User: The target is corrinoid adenosyltransferase, or possibly one domain of it, and the binder is a nanobody.

Target sequence: MSIITRRGDDGHTDTMYGGRMPKNSPNVVACGCVDELTSALGMVRVAGVPDEMVEHIATIQKHLISLMGLLSVPEEKREKYLADGYPSLTQEELDWLESIAVEMPTKFEGWVLPGASGHPGAAWLDMARTVCRRAELSAWALGDGASKEACRFLNRLSDILWLWARKLEK

Starting nanobody: QVQLQESGGGLVQAGGSLRLSCAASGSIESIIFMGWYRQAPGKQRELVAVINPVGTNYADSVKGRFTISRDNAKNTVYLQMDSLRPEDTAVYYCNAMWMENLGEFYWGQGTQVTVSS

This is the structural model for those sequences.
């Protein structure tokens, strides 16, 4: 059996509710950006960061994967997706994300160029931050297509990744 | 080629139980976003149960009677259906999204469940 399929060779992809969507749609682009973010966070996990940070990143990655469900749904099916109650990002997850930010020191010194410290984890955190920002912008571009909680989660996450990078550079 | 294979459907009397399985054929990464849907004649396909990395959810009509679970090592999702009712009669479909093909959902061929009164 070949692992090569031709399901998407016509420039469309199947969606959760049985319809098809163009691969160049903002939904598919946003899903790809979030996928890239989960991969960038994967590099952070293996780059010598503290165990507590690894645990937080794993939780964040699970939430990002759940977000891809919402992002993959065409606009006309979005109300059905929400009504179906898929486990998703809510205010509770935003509050959690803010709680782990409160634990970080706020004092920073010197110039902050990515990679200047030589710490691999800090460098990958800066990379993940920029990927996270692009994922956020792609989610906002969906307008009503992405939940405000999801967009705010990504926005807040980029700030946390910045702070974590600065913490590791001390 | 990646395919989903449903099994476990059949004819059962009201009050009985069935267990549906949805297994991926071929060798690909773990199924990480999965659901069971059903479609009765003349009705729209509706969600029955879903599991993703952060949790599970069920349609109100099946809460307390159906249980979704998965075995990540086998890339298999199960739907345990207890206390079956005639209105549960439908073709049951599974779908899944793999990490490698984000934004794409793969559907099984469906398995018939018929609950007689």
């Amino acid at each position: 059996m070949s692992i090569i399929t031709r399901r998407g060779d016509d420039g469309h992809t199947d969606t959760m509710y049985g319809g098809r969507m163009p691969k160049n749609s903002p939904n598919v682009v946003a899903c790809g950006c979030v996928d890239e973010l989960t991969s960038a966070l994967g590099m952070v996990r293996v780059a010598g960061v503290p165990d507590e940070m690894v645990e937080h990143i794993a939780t964040i990655q699970k939430h990002l994967i759940s977000l891809m469900g919402l992002l993959s749904v065409p606009e006309e099916k979005r109300e059905k997706y929400l009504a179906d109650g898929y486990p998703s990002l809510t205010q509770e997850e935003l509050d959690w994300l803010e709680s782990i930010a409160v634990e970080m020191p706020t004092k920073f010194e010197g110039w902050v160029l990515p990679g200047a410290s030589g710490h691999p984890g800090a460098a990958w955190l800066d990379m993940a931050r920029t990927v996270c920002r692009r994922a956020e912008l792609s989610a906002w571009a969906l307008g009503d297509g992405a939940s405000k909680e999801a967009c705010r989660f990504l926005n807040r996450l980029s700030d946390i990744l910045w702070l974590w990078a600065r913490k590791l550079e001390k | 080629q990646v395919q989903l294979q449903e099994s476990g459907g059949g004819l059962v009397q009201a009050g009985g139980s069935l267990r549906l399985s949805c297994a991926a054929s071929g060798s690909i990464e773990s199924i990480i976003f999965m659901g069971w849907y059903r479609q009765a004649p003349g009705k729209q396909r509706e969600l029955v149960a879903v599991i993703n990395p952060v949790g599970t959810n069920y349609a109100d009509s099946v809460k307390g009677r159906f249980t979704i679970s998965r075995d990540n090592a086998k890339n298999t999702v199960y739907l345990q259906m207890d206390s079956l009712r005639p209105e549960d009669t439908a073709v049951y479909y599974c779908n899944a999204m793999w990490m490698e093909n984000l934004g794409e959902f793969y559907w099984g061929q469906g398995t018939q469940v018929t609950v007689s009164s």

What is the site like?

Advisor: It combines helical target residues such as Ile65 and Ser66, a strand-and-loop stretch from Thr13 to Tyr17, and the region around Tyr86. Numbering runs sequentially along each chain, without an antibody scheme. Every structure and outcome here comes from prediction, not experiment.

User: What do M34A and G103I do?

Advisor: They give a predicted gain and become the current lead. In CDR1, Met34 has no steady contact, while alanine grazes the target's Tyr86. In CDR3, Gly103 only skims the surface, whereas isoleucine packs against the target's Thr13 and Cys31. That added nonpolar contact may help, though neither change is tested alone.

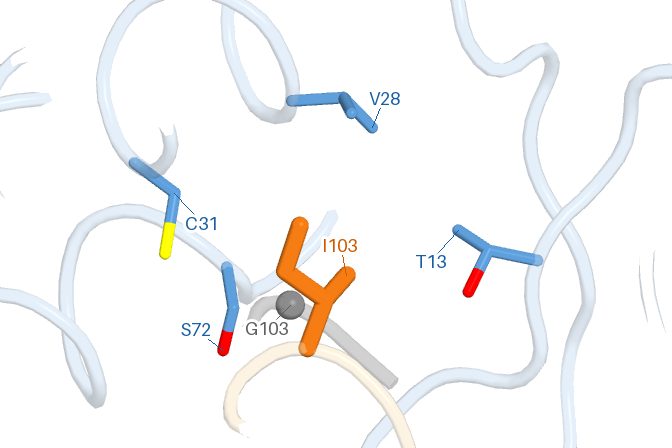
G103I beside the target's Thr13, Val28, Cys31 and Ser72, with the old side chain gray, the new orange and target residues blue. Dashes in these pictures mark polar contacts in a single prediction; some don't hold up in repeat predictions, and the text doesn't count them.

User: What about V50L with I103N?

Advisor: Computed binding goes down sharply, and no reliable binding mode emerges. In the lead, CDR2's Val50 rests on the target's Tyr86. Leucine might crowd that spot, or polar asparagine might poorly replace Ile103, but there are no new contacts to judge from.

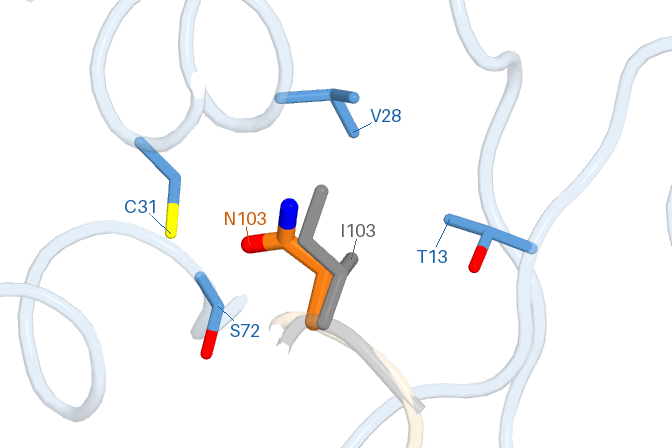
I103N with the target's Thr13, Val28, Cys31 and Ser72.

User: And E104D, in CDR3?

Advisor: It ranks about level, so the lead stays. Glu104 forms a salt bridge with the target's Arg7. The shorter aspartate loses this, keeps a hydrogen bond to Thr13 and adds one to Asp14's backbone. Both acids sit near Asp14's negative charge, so the likely repulsion remains.

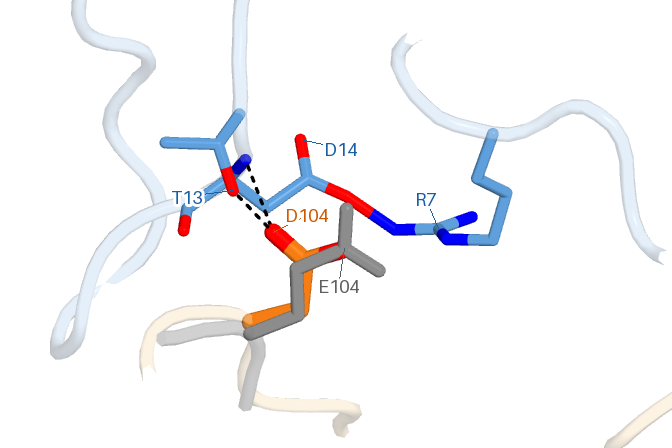
E104D with the target's Arg7, Thr13 and Asp14.

User: How does S27F with F105M fare?

Advisor: It is inferior by the score and is dropped. Neither residue at CDR1 position 27 engages the target steadily. In CDR3, Phe105 lies against the target's Thr15 and Met16, but methionine keeps only Met16, and the binder's Leu102 leaves Asp35. Losing the broad aromatic face may be the cost.

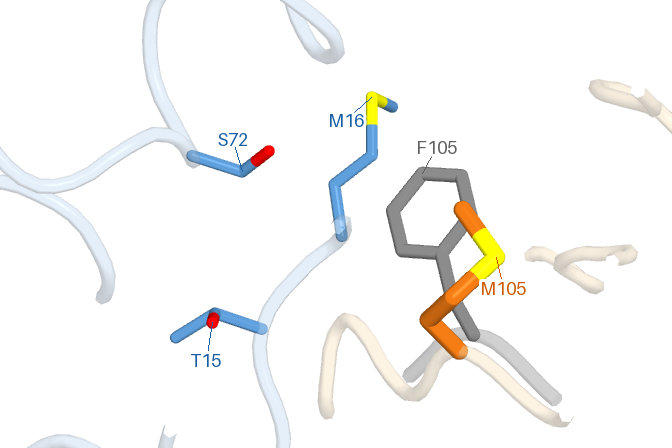
F105M with the target's Thr15, Met16 and Ser72.

User: What happens with N101R and E104Y?

Advisor: This is a large predicted gain, making it the current lead. Both sit in CDR3. Asn101 has no steady partner, whereas the longer arginine hydrogen-bonds to the backbone of the target's Ile3. Tyr104 gives up the salt bridge and Thr13 hydrogen bond, packs against Arg7 and removes the negative charge beside Asp14. The added reach and relieved repulsion could both contribute.

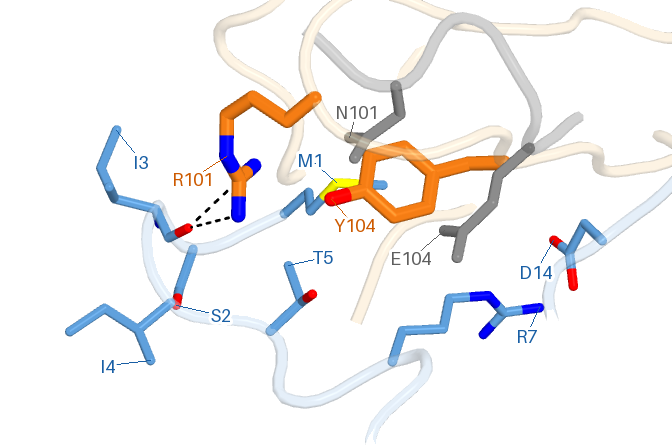
E104Y and N101R with the target's Met1 through Thr5, Arg7 and Asp14.

User: What does Y106F do?

Advisor: Computed binding is essentially unchanged, and tyrosine stays. This CDR3 ring still leans on the target's Arg7 but loses its hydrogen bond to it, suggesting the hydroxyl adds little.

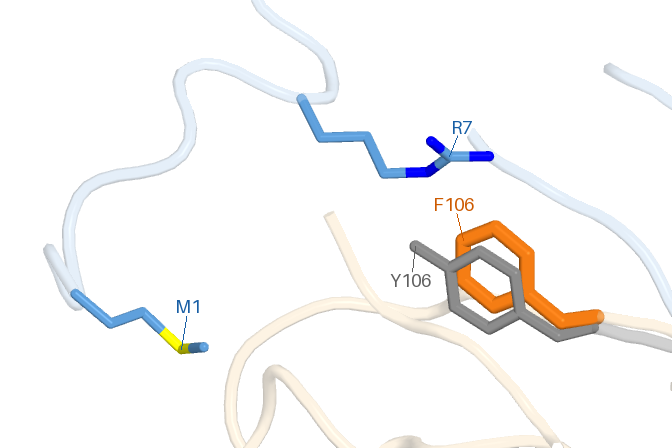
Y106F with the target's Met1 and Arg7.

User: And G55P with Y106A?

Advisor: The pair ranks far worse, with no dependable placement on the target, and is discarded. Alanine removes the ring that meets the target's Arg7. Gly55 only brushes the target's Pro87, but proline restricts the backbone and could distort CDR2. Either change might be responsible.

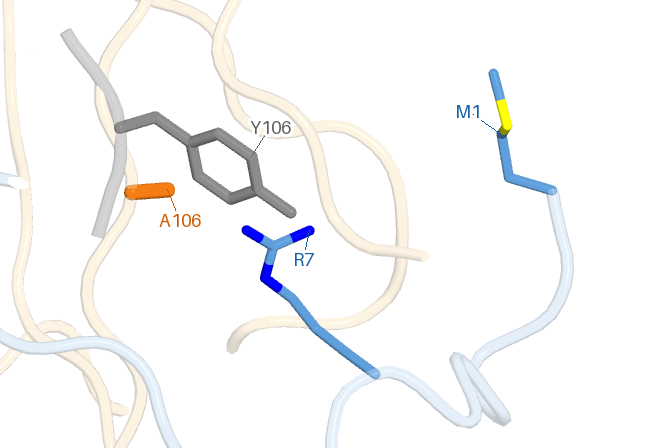
Y106A with the target's Met1 and Arg7.

User: How about M97I and I103H, both in CDR3?

Advisor: They are expected to reduce affinity greatly, so the lead holds. Ile97 keeps methionine's contact with the target's Met16. His103 packs against Thr13 and Val28, and its backbone pairs with Thr15 instead of Asp14. The binder's Phe33 also loses Met16. The bulkier, more polar ring may push the loop out of register.

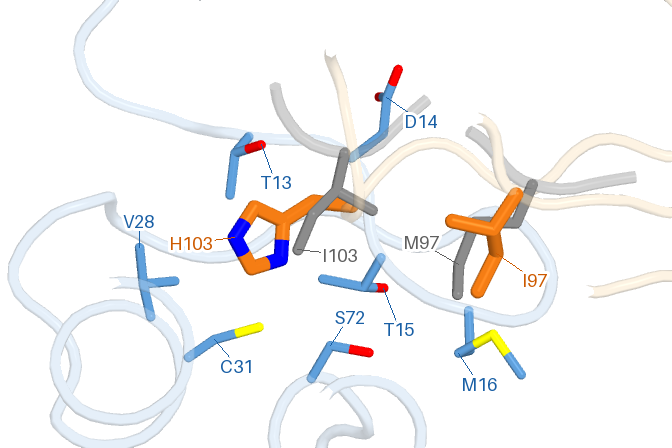
I103H and M97I with the target's Thr13 through Met16, Val28, Cys31 and Ser72.

User: What about I32E, in CDR1?

Advisor: It is superior by the score and becomes the current lead. Ile32 hardly reaches the target's Ile65, while glutamate packs against it, presumably through its methylene groups. Elsewhere, the binder's Val50 gains contact with Asp84, Asn52 with Tyr86 and Met97 with Thr15, while Tyr104 leaves Arg7. With no salt bridge from Glu32, the benefit may come from this resettling.

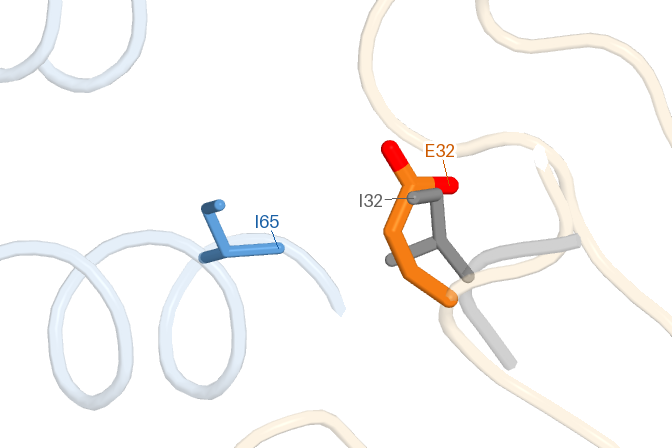
I32E with the target's Ile65.

User: What comes of M97T with I103N?

Advisor: A large predicted loss, so neither is kept. The shorter threonine loses Met97's packing on the target's Thr15 and Met16. Ile103, now resting on the target's Met1, gives way to an asparagine that hydrogen-bonds to Thr13. The binder's Phe33 again loses Met16. The new polar contact apparently cannot repay the lost nonpolar ones.

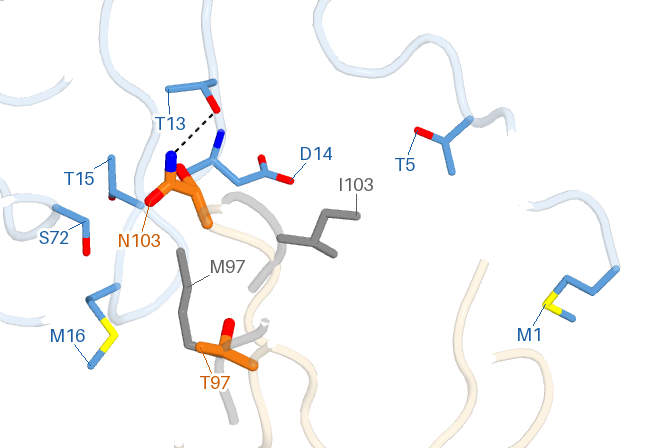
I103N and M97T with the target's Met1, Thr5, Thr13 through Met16 and Ser72.

User: And S27R with A34G, in CDR1?

Advisor: The ranking hardly moves, and the lead stays. Position 27 trades a glancing contact with the target's Met1 for one with Ser2, and glycine grazes Tyr86 as alanine does. Both positions seem peripheral.

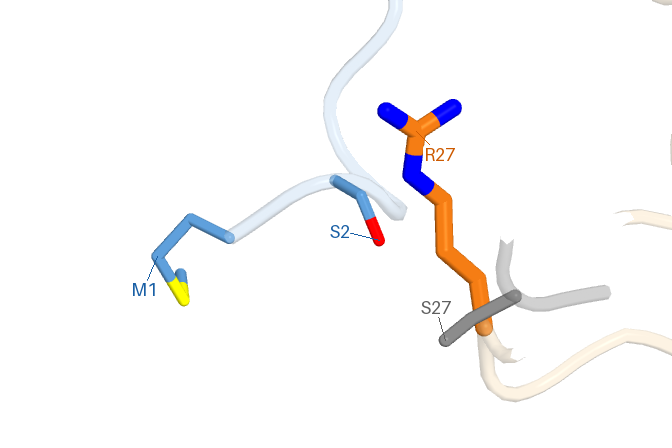
S27R with the target's Met1 and Ser2.

User: How do W98I and R101V fare?

Advisor: Computed binding goes down, and they are set aside. In CDR3, Trp98 packs against the target's Met1 and Arg101 bonds to Ile3's backbone. Neither smaller replacement makes steady contact, and the nanobody shifts. Holding the target's N-terminus may require the longer side chains.

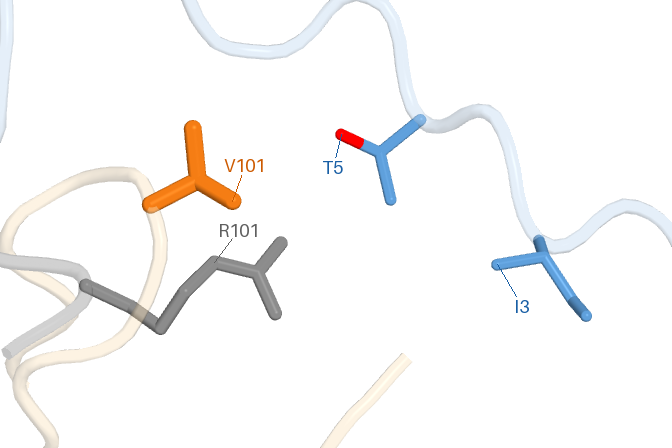
R101V with the target's Ile3 and Thr5.

User: What does Y106D do?

Advisor: It ties with the lead, which is retained. Tyr106 now packs against the target's Gly18 and bonds to Gly19's backbone, while aspartate has no steady contact. Those interactions look dispensable. This hints that G55P caused the earlier loss, although that design came from a different lead.

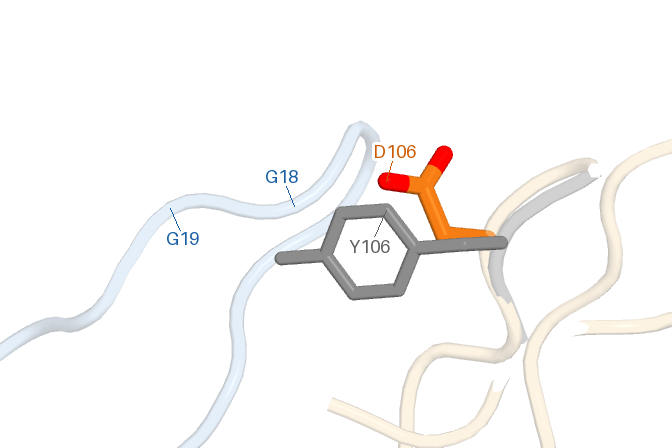
Y106D with the target's Gly18 and Gly19.

User: What about R101P with F105L?

Advisor: This design ranks far worse and is dropped. Proline loses the bond to the target's Ile3, and leucine loses the contact Phe105 now makes with Met1. The neighboring Tyr104 also stops packing against Asp14. Proline may additionally bend CDR3, but the two effects cannot be separated.

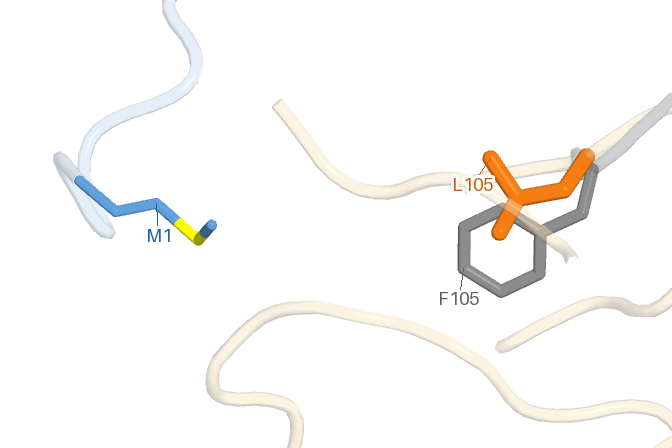
F105L with the target's Met1.

User: And R101F with Y104I?

Advisor: They are expected to reduce affinity, leaving the lead in place. Phenylalanine has no side-chain donor for the target's Ile3 backbone and makes no steady contact. Tyr104 spreads over Asp14, Met16, Tyr17 and Gly18, whereas isoleucine packs only against Arg7, and the nanobody shifts. Hydrophobicity alone seems a poor substitute for these residues.

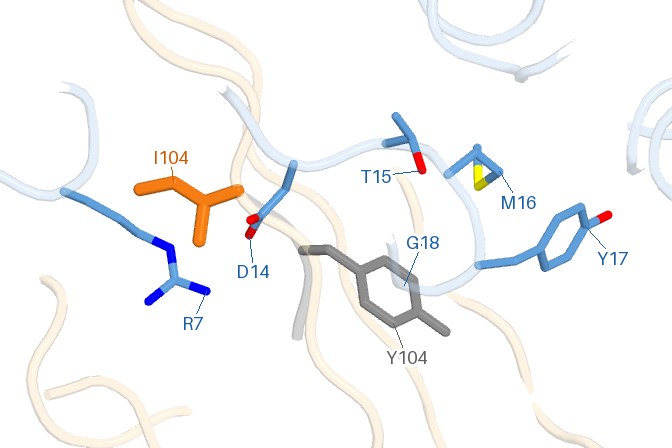
Y104I with the target's Arg7 and Asp14 through Gly18.

User: Which design is best overall?

Advisor: The one carrying I32E, M34A, N101R, G103I and E104Y. It ranks far better than the start and has a confidently predicted interface.

Final sequence: QVQLQESGGGLVQAGGSLRLSCAASGSIESIEFAGWYRQAPGKQRELVAVINPVGTNYADSVKGRFTISRDNAKNTVYLQMDSLRPEDTAVYYCNAMWMERLIYFYWGQGTQVTVSS

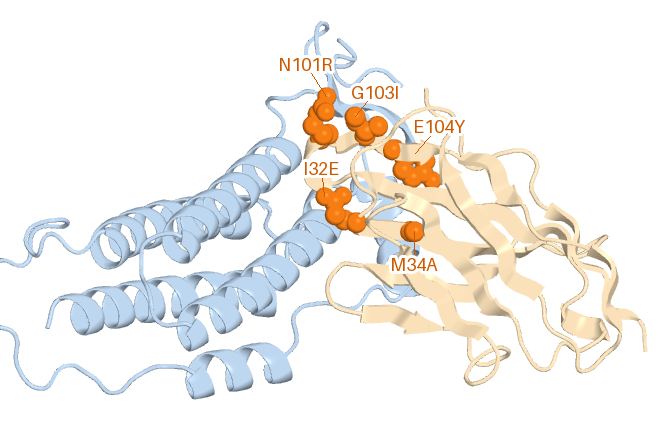
The final complex, with the target pale blue, the binder pale orange and side chains that differ from the start as orange spheres.

User: So what does this target want from a binder?

Advisor: The predictions favor broad packing supported by hydrogen bonds. The binder's Phe33 lies across the target's Met16, Ile65 and Tyr86, with Glu32 also against Ile65. Val50, Asn52, Pro53 and Val54 cover the Lys62 to Ser66 helix and the Asp84 to Pro87 region, while framework Tyr37 bonds to Asp84. Most of these are never varied, so their importance is inferred from contacts.

In CDR3, the predictions favor a long nonpolar Met97 against the target's Met16, a long hydrogen-bond donor at 101 for Ile3, and an uncharged aromatic at 104 near Asp14. Hydrophobic Trp98, Ile103 and Phe105 gather on the target's Met1, though these contacts vary between models. Binder positions 27, 34 and 106 look more forgiving.

The predictions disfavor polar residues at 103, proline at 55 or 101, and replacing Met97, Arg101 or Phe105 with the residues tried. Each warning rests on paired changes, so none is pinned to a single substitution.